Redesigning a helical minibinder against a bacterial antitoxin

The starting design was a 90-residue minibinder that laid its first and third helices against a largely helical, acidic surface. That surface belonged to the target, a ribbon-helix-helix domain protein from Eubacteriales, the antitoxin component of a toxin-antitoxin system. All structures and outcomes here came from computation, and none from experiment.

Target sequence: MVKDAYDMFFKNISMQFHDDSLVNALVEDAEELAKYGEKRVALENFLENVLANEVTISKEAVTLAEKAFSDAPNDYDIEIINELKKTDVT

Starting binder sequence: SRESLARRLRYFRNLMEELEDFLPQAKRYLRRTDDDDLRRKLEDVIDEVRDKIDDYRRFANEENVQEIIDDAIKLYKKILPVLFEFRRSQ

Folding the sequences together gives this model.
């Protein structure tokens, strides 16, 4: 996983969703999963829950997530990025 | 929706593959450890992951897949500290 892009993704999320209790809980789950080095599972779980809860993230955030996966994407990573690109962002 | 459910099912399958990738790694560590406490932790984790994957695959369906995903994420959070401890001991 491209670790700099992963960190920039969550920085972007924190800036956009300051004081959003749902998103903050999702970020905490991702932090717990990533604490021991499993950043792929953390990002996958975060993005799946973003889609499931109909949270709209910025195009910049989607680009950062795509970059974070770009060194070794699996089929699910490609699919969820494509689904996020379909989401209209303001 | 049917599209959201289809994505959750694909996420479930991806998560099962990621859990399965854990098993050969843990078994390799088990063969290399001299620490009886760490060995016991690894054995317990291997047994739990194996049993849980079998249960998840047997019982997962469209009605319960979200509950199963949530349980699998809890399992990840439980096993990751054990892997980290073992990786540090190498």

On the binder's first helix, Arg7 and Arg8 formed salt bridges with target Glu48, while Tyr11 lay among target Glu44, Asn45, Glu48 and Tyr76. On its third helix, Lys77 paired with target Asp29 and Glu32, and Leu80, Pro81 and Phe84 gathered around target Tyr36. Each variant was made from the best design so far, the parent, and compared with it.

The first variant was Arg10Ile/Asp70Gln. In the first helix, Arg10 had formed a salt bridge with target Glu79, while Asp70, in the third, had no lasting partner on the target. The pair scored above the starting design and became the parent. Ile10 rested against target Asp75 and Tyr76, and Gln70 hydrogen-bonded to target Asn45 and Asn49. Binder Ser4 also gained a hydrogen bond to target Glu83, and binder Arg7 settled against target Tyr76 and Ile80. New packing and a neutral amide facing an acidic surface could both have helped, but their shares could not be separated.

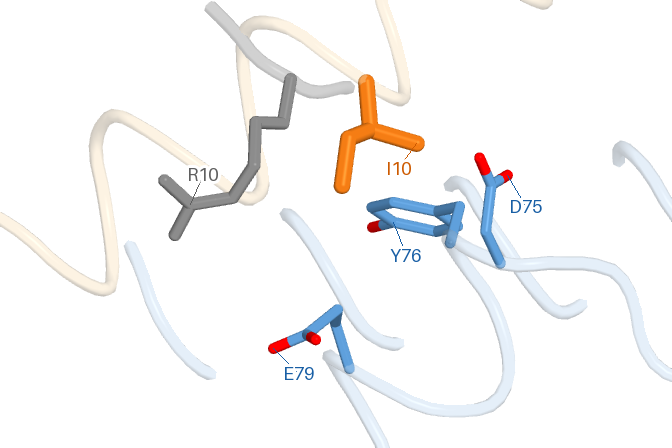
Arg10Ile beside target Asp75, Tyr76 and Glu79, with the old side chain in gray, the new one in orange and target residues in blue. Here and below, any dashes link polar atoms that lie close in one sampled model; the text follows the consensus of the predictions, so the two can differ.

Next came Arg7Ile/Lys77Tyr. Arg7 had bridged target Glu48 and Glu83, and Lys77 had paired with target Asp29 while lying along Glu32 and Leu33. This variant scored far below the parent. Ile7 still packed among target Leu51, Tyr76 and Ile80, and Tyr77 hydrogen-bonded to the backbone of target Asp29, but the salt bridges at both positions were gone. Packing apparently could not replace the lost charge pairing, though either change might have dominated.

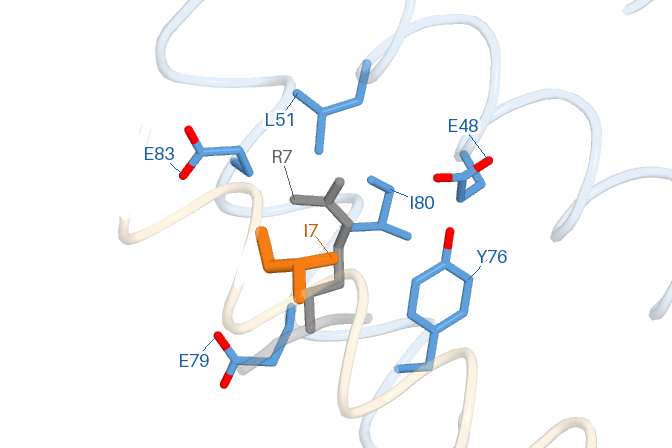
Arg7Ile among target Glu48, Leu51, Tyr76, Glu79, Ile80 and Glu83.

Gln66Asn shortened a third-helix side chain that had only grazed target Glu48, Asn49 and Ala52. It scored below the parent. Asn66 kept just a faint contact with target Glu48, and binder Gln70 lost both of its hydrogen bonds. The cost may therefore have been indirect, paid by the neighbor one helical turn away.

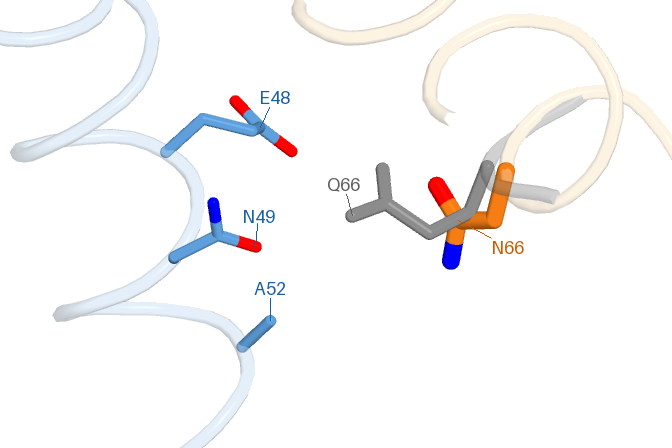
Gln66Asn near target Glu48, Asn49 and Ala52.

Ile10Leu moved the branch point of the side chain lying against target Asp75 and Tyr76. The result scored about level with the parent, so isoleucine stayed. Leu10 kept both contacts and reached target Glu79, while binder Gln70 lost its bond to target Asn49. Either aliphatic shape seemed adequate for this patch.

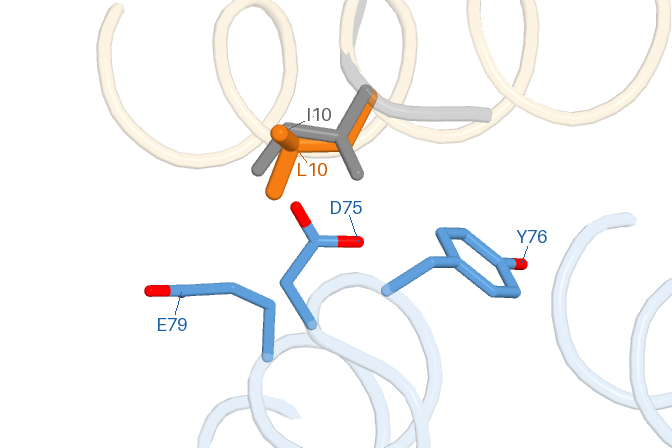
Ile10Leu against target Asp75, Tyr76 and Glu79.

Late in the third helix, Phe84Asp put a small acid in place of a ring that had leaned on target Tyr36. This variant scored above the parent and was carried forward. Asp84 still touched the same tyrosine, and binder Tyr11 lost its packing against target Glu48. These contacts did not explain the gain, although they suggested that position 84 had no need of an aromatic ring.

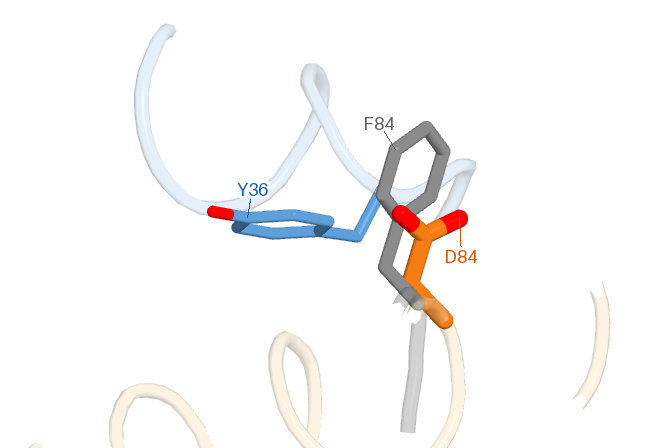
Phe84Asp next to target Tyr36.

Tyr11Met replaced a first-helix ring that had contacted target Glu44, Asn45 and Tyr76 and hydrogen-bonded to the Asn45 backbone. Variant and parent scored about the same, and tyrosine was retained. Met11 covered those residues and target Glu48 too, while binder Asn14 lost a hydrogen bond to target Asp75. A flexible, nonpolar side chain could apparently do much of the ring's work.

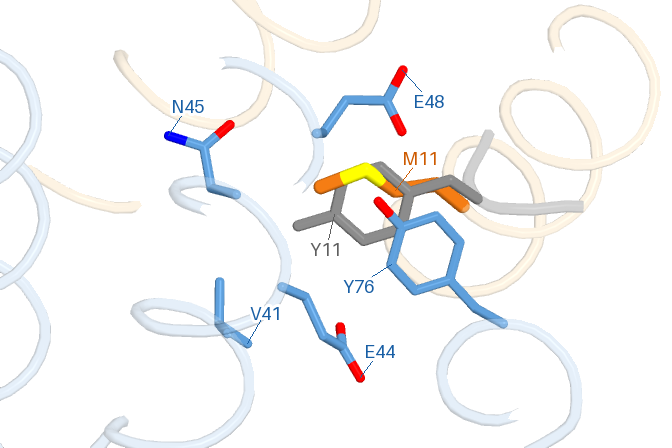
Tyr11Met among target Val41, Glu44, Asn45, Glu48 and Tyr76.

Farther along that helix, Glu18Asp shortened an acid that had formed a salt bridge with target Arg40. It scored on a par with the parent and was not kept. Asp18 lost the bridge and merely brushed target Val41, which suggested that this ion pair contributed little.

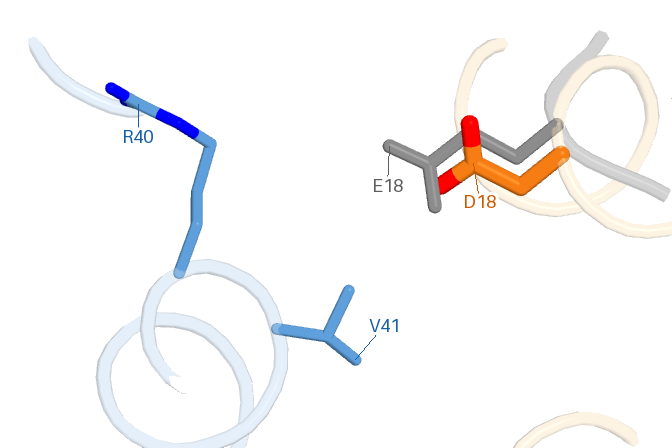
Glu18Asp near target Arg40 and Val41.

Glu18Gln kept the length of the same side chain but removed the charge that had paired with target Arg40. Again the variant scored about even, leaving the parent in place. Gln18 made only glancing contact with target Val41, and binder Tyr11 regained its packing on target Glu48. Neither reach nor charge appeared to matter much at position 18.

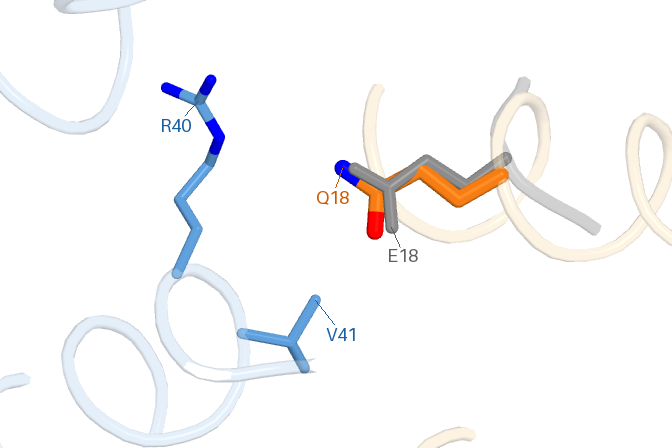
Glu18Gln near target Arg40 and Val41.

Ser4Asn/Arg8Ile altered two residues early in the first helix, where Ser4 had hydrogen-bonded to target Glu83 and Arg8 had paired with target Glu48. Together the changes scored far below the parent. Each new side chain scarcely reached the old partner, and binder Arg7 also lost its salt bridge to target Glu83. A connected set of polar interactions seemed to have come apart, though the blame could not be assigned to one change.

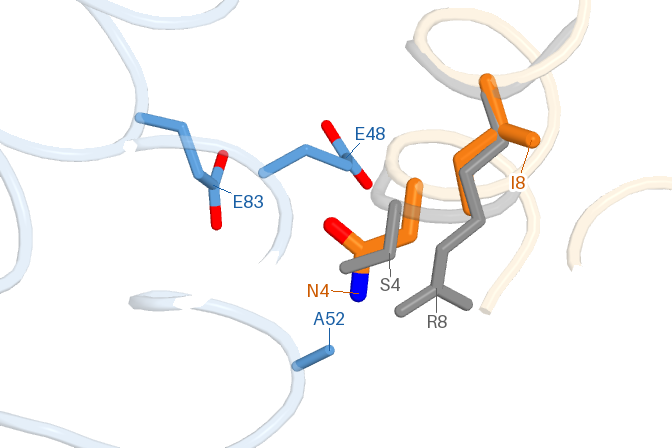
Ser4Asn/Arg8Ile with target Glu48, Ala52 and Glu83.

With Tyr11Lys, a positive charge replaced the ring lying across target Glu44, Asn45 and Tyr76. The variant scored below the parent. Lys11 formed a salt bridge with target Glu44 and still touched target Tyr76, but it left target Asn45, and binder Asn14 lost its bond to target Asp75. Methionine had been tolerated despite that same Asn14 loss, so broad packing probably mattered more here than an extra ion pair.

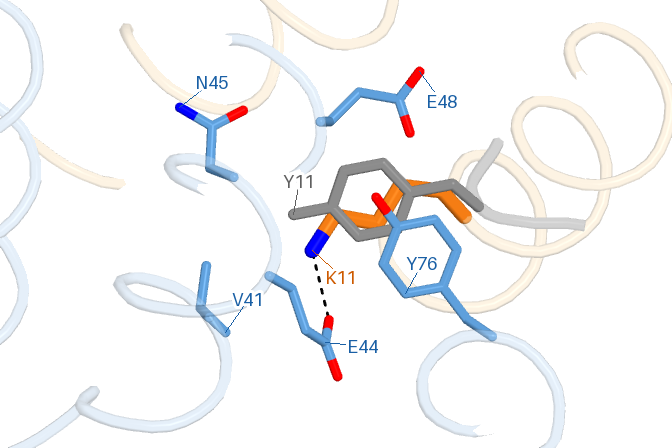
Tyr11Lys among target Val41, Glu44, Asn45, Glu48 and Tyr76.

Arg7Trp exchanged a residue that had bridged target Glu48 and Glu83 while lying along target Tyr76, Glu79 and Ile80. It scored far below the parent. Trp7 packed widely, including against target Leu51, Tyr76 and Ile80, but both salt bridges disappeared, as did the bond from binder Ser4 to target Glu83. As the earlier isoleucine variant had hinted, this site seemed to need arginine's combination of a long stem for packing and a charged tip for the surrounding acids.

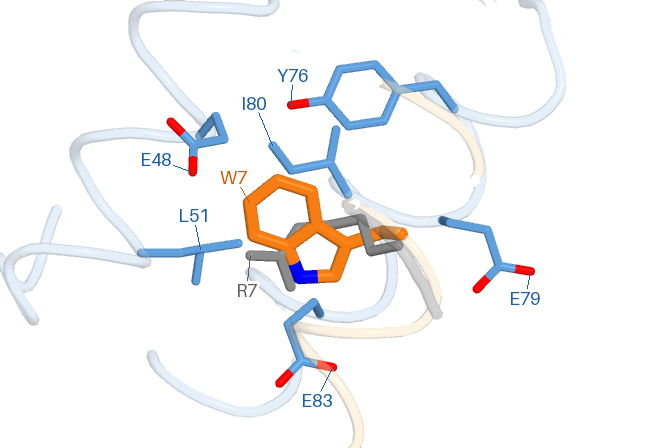
Arg7Trp among target Glu48, Leu51, Tyr76, Glu79, Ile80 and Glu83.

In the third helix, Leu80Lys changed a side chain nestled against target Tyr36 and Glu38. The result scored far below the parent. The variant could not be placed reliably on the target, so there were no new contacts to interpret. Possibly lysine disrupted the nonpolar packing against the tyrosine, at a cost the nearby glutamate could not repay.

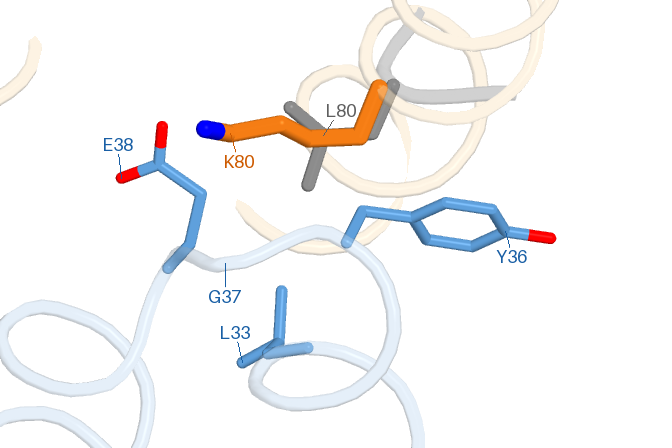
Leu80Lys, laid onto the parent's pose, with target Leu33, Tyr36, Gly37 and Glu38.

Gln70Tyr swapped a ring for the amide that, in this parent, had hydrogen-bonded to target Asn45. This too scored far below the parent. Tyr70 found no consistent contact with the target, although binder Tyr11 regained its contact with target Glu48. Glutamine probably offered a reach and hydrogen-bonding geometry that the bulkier, stiffer tyrosine could not match.

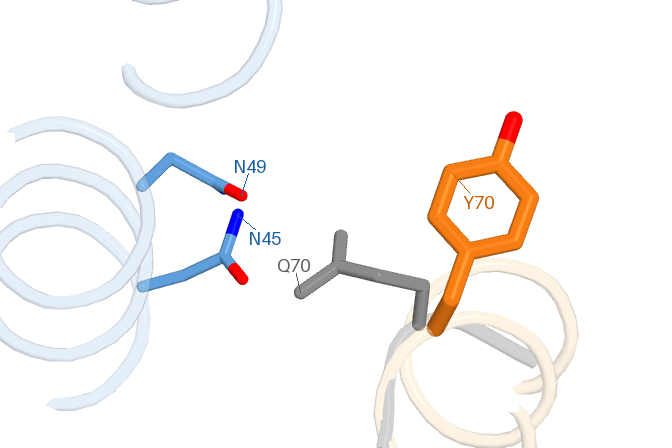
Gln70Tyr near target Asn45 and Asn49.

Gln66Tyr made the same substitution one turn earlier, where glutamine had only skimmed target Glu48, Asn49 and Ala52. Here the variant scored above the parent and replaced it. Tyr66 packed against target Glu48 and Ala52 and hydrogen-bonded to target Asn49. The larger side chain appeared to span a gap, a reading that also fitted the poorer showing of the shorter asparagine.

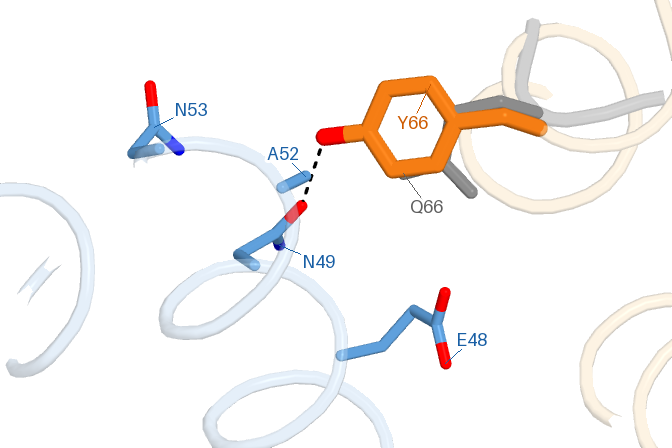
Gln66Tyr with target Glu48, Asn49, Ala52 and Asn53.

Val65Ile enlarged the adjacent binder residue, which had made no regular contact with the target. It scored much like the new parent and was set aside. Ile65 did not engage the target either, and a salt bridge from binder Arg13 to target Asp75 vanished without evident cost.

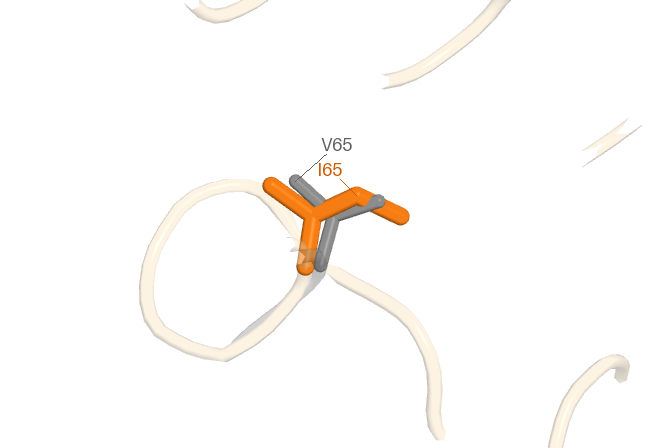
Val65Ile, with no target residue close enough to be drawn.

Arg8Leu put a nonpolar side chain where arginine had paired with target Glu48. This variant scored below the parent. Leu8 touched that glutamate but could not complement its charge, and binder Ser4 lost its hydrogen bond to target Glu83. Along with the earlier variant carrying isoleucine here, the result pointed to a preference for positive charge at position 8.

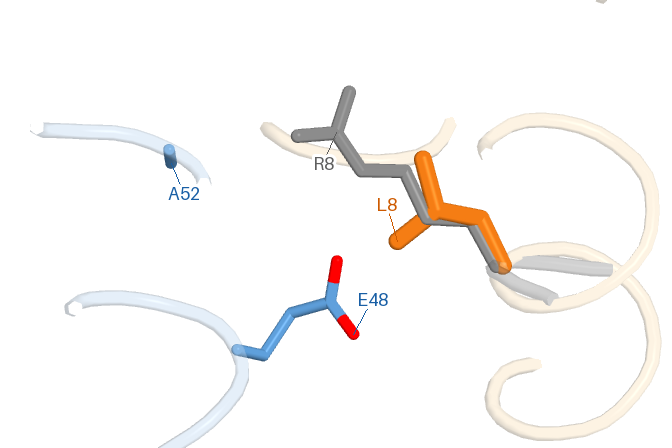
Arg8Leu near target Glu48 and Ala52.

Asp34Glu lengthened an acid in a binder loop that had no persistent contact with the target. The two designs scored about alike, and the parent stood. Glu34 also stayed out of the interface, which was presumably why this conservative change made so little difference.

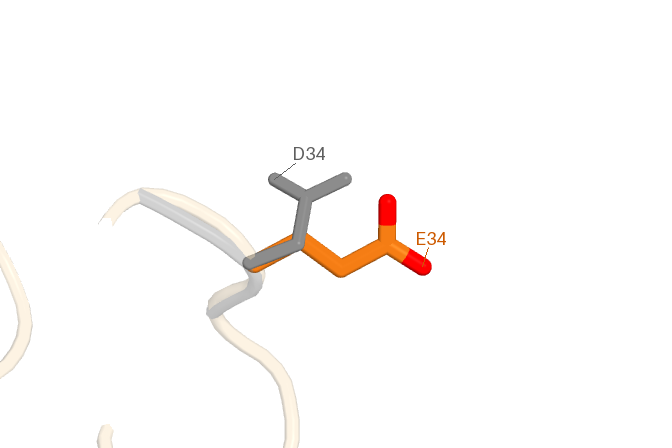
Asp34Glu, with no target residue near enough to be shown.

Glu3Tyr/Lys77His involved both contacting helices. Glu3 had paired with target Lys86 while sitting near the like charge of target Glu83, and Lys77 had bridged target Asp29 and Glu32 and lain against Leu33. The combination scored far below the parent. No dependable arrangement of the complex emerged, leaving the cause uncertain. Both variants that removed binder Lys77 had fared badly, which cast suspicion on its lost salt bridges, but each had also carried a second change.

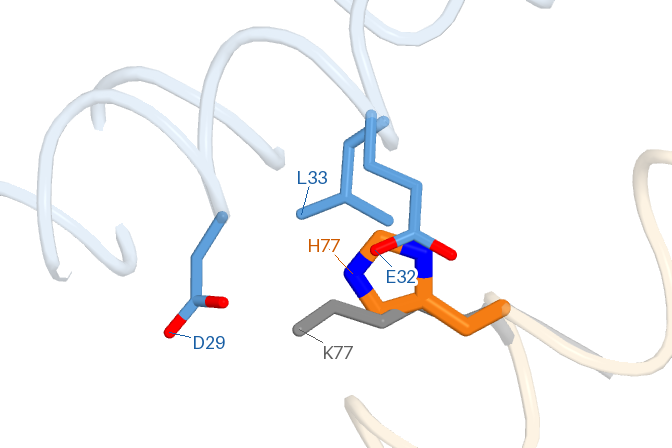
Lys77His, laid onto the parent's pose, with target Asp29, Glu32 and Leu33.

Glu18Leu removed an acid that, in this parent, sat close to the like charges of target Glu38 and Glu44. It scored roughly level with the parent and was not adopted. Leu18 hardly reached target Val41. The binder's own Tyr76 gained packing and a hydrogen bond with target Glu38, while binder Tyr11 lost its bond to the backbone of target Asn45. Any relief from repulsion seemed small or offset, in keeping with the indifference of this position to aspartate and glutamine.

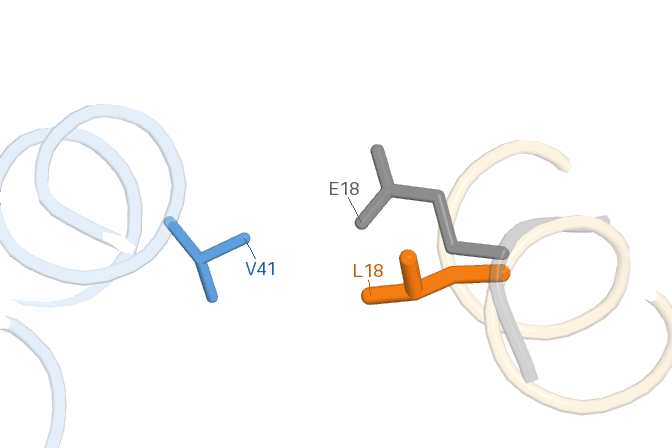
Glu18Leu beside target Val41.

The best design overall was therefore Arg10Ile/Gln66Tyr/Asp70Gln/Phe84Asp. It scored far above the starting design, and its interface was predicted with confidence.

Final binder sequence: SRESLARRLIYFRNLMEELEDFLPQAKRYLRRTDDDDLRRKLEDVIDEVRDKIDDYRRFANEENVYEIIQDAIKLYKKILPVLDEFRRSQ

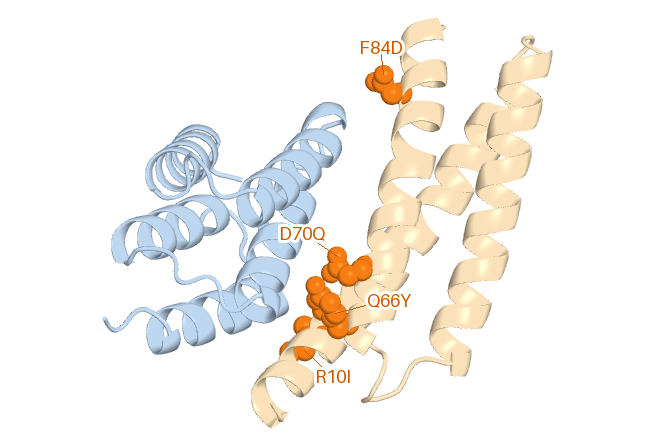
The whole final complex, with the target in pale blue, the binder in pale orange and the side chains that differ from the start as orange spheres.

Taken together, the predictions favored a binder that met this target's acids with well-placed positive charges. On the first helix, that meant Arg7 between target Glu48 and Glu83, supported by Arg8 on the former and a Ser4 hydrogen bond to the latter. On the third helix, it probably meant Lys77 against target Asp29 and Glu32. Elsewhere the predictions favored packing, with isoleucine or leucine at binder position 10 and tyrosine or methionine at 11, both against target Tyr76, and leucine at 80 against target Tyr36. Opposite target Asn45 and Asn49, they preferred hydrogen-bonding side chains of suitable reach, glutamine at binder position 70 and tyrosine at 66. Aspartate was preferred to phenylalanine at 84 for no clear reason, and binder positions 18, 34 and 65 were indifferent to what was tried.

The changes to avoid, by the same predictions, were trading the arginines at binder positions 7 and 8 for hydrophobic bulk, shortening residue 66, putting tyrosine at 70, and placing lysine at the packing positions 11 and 80. Even on so acidic a target, positive charge was favored only at particular sites.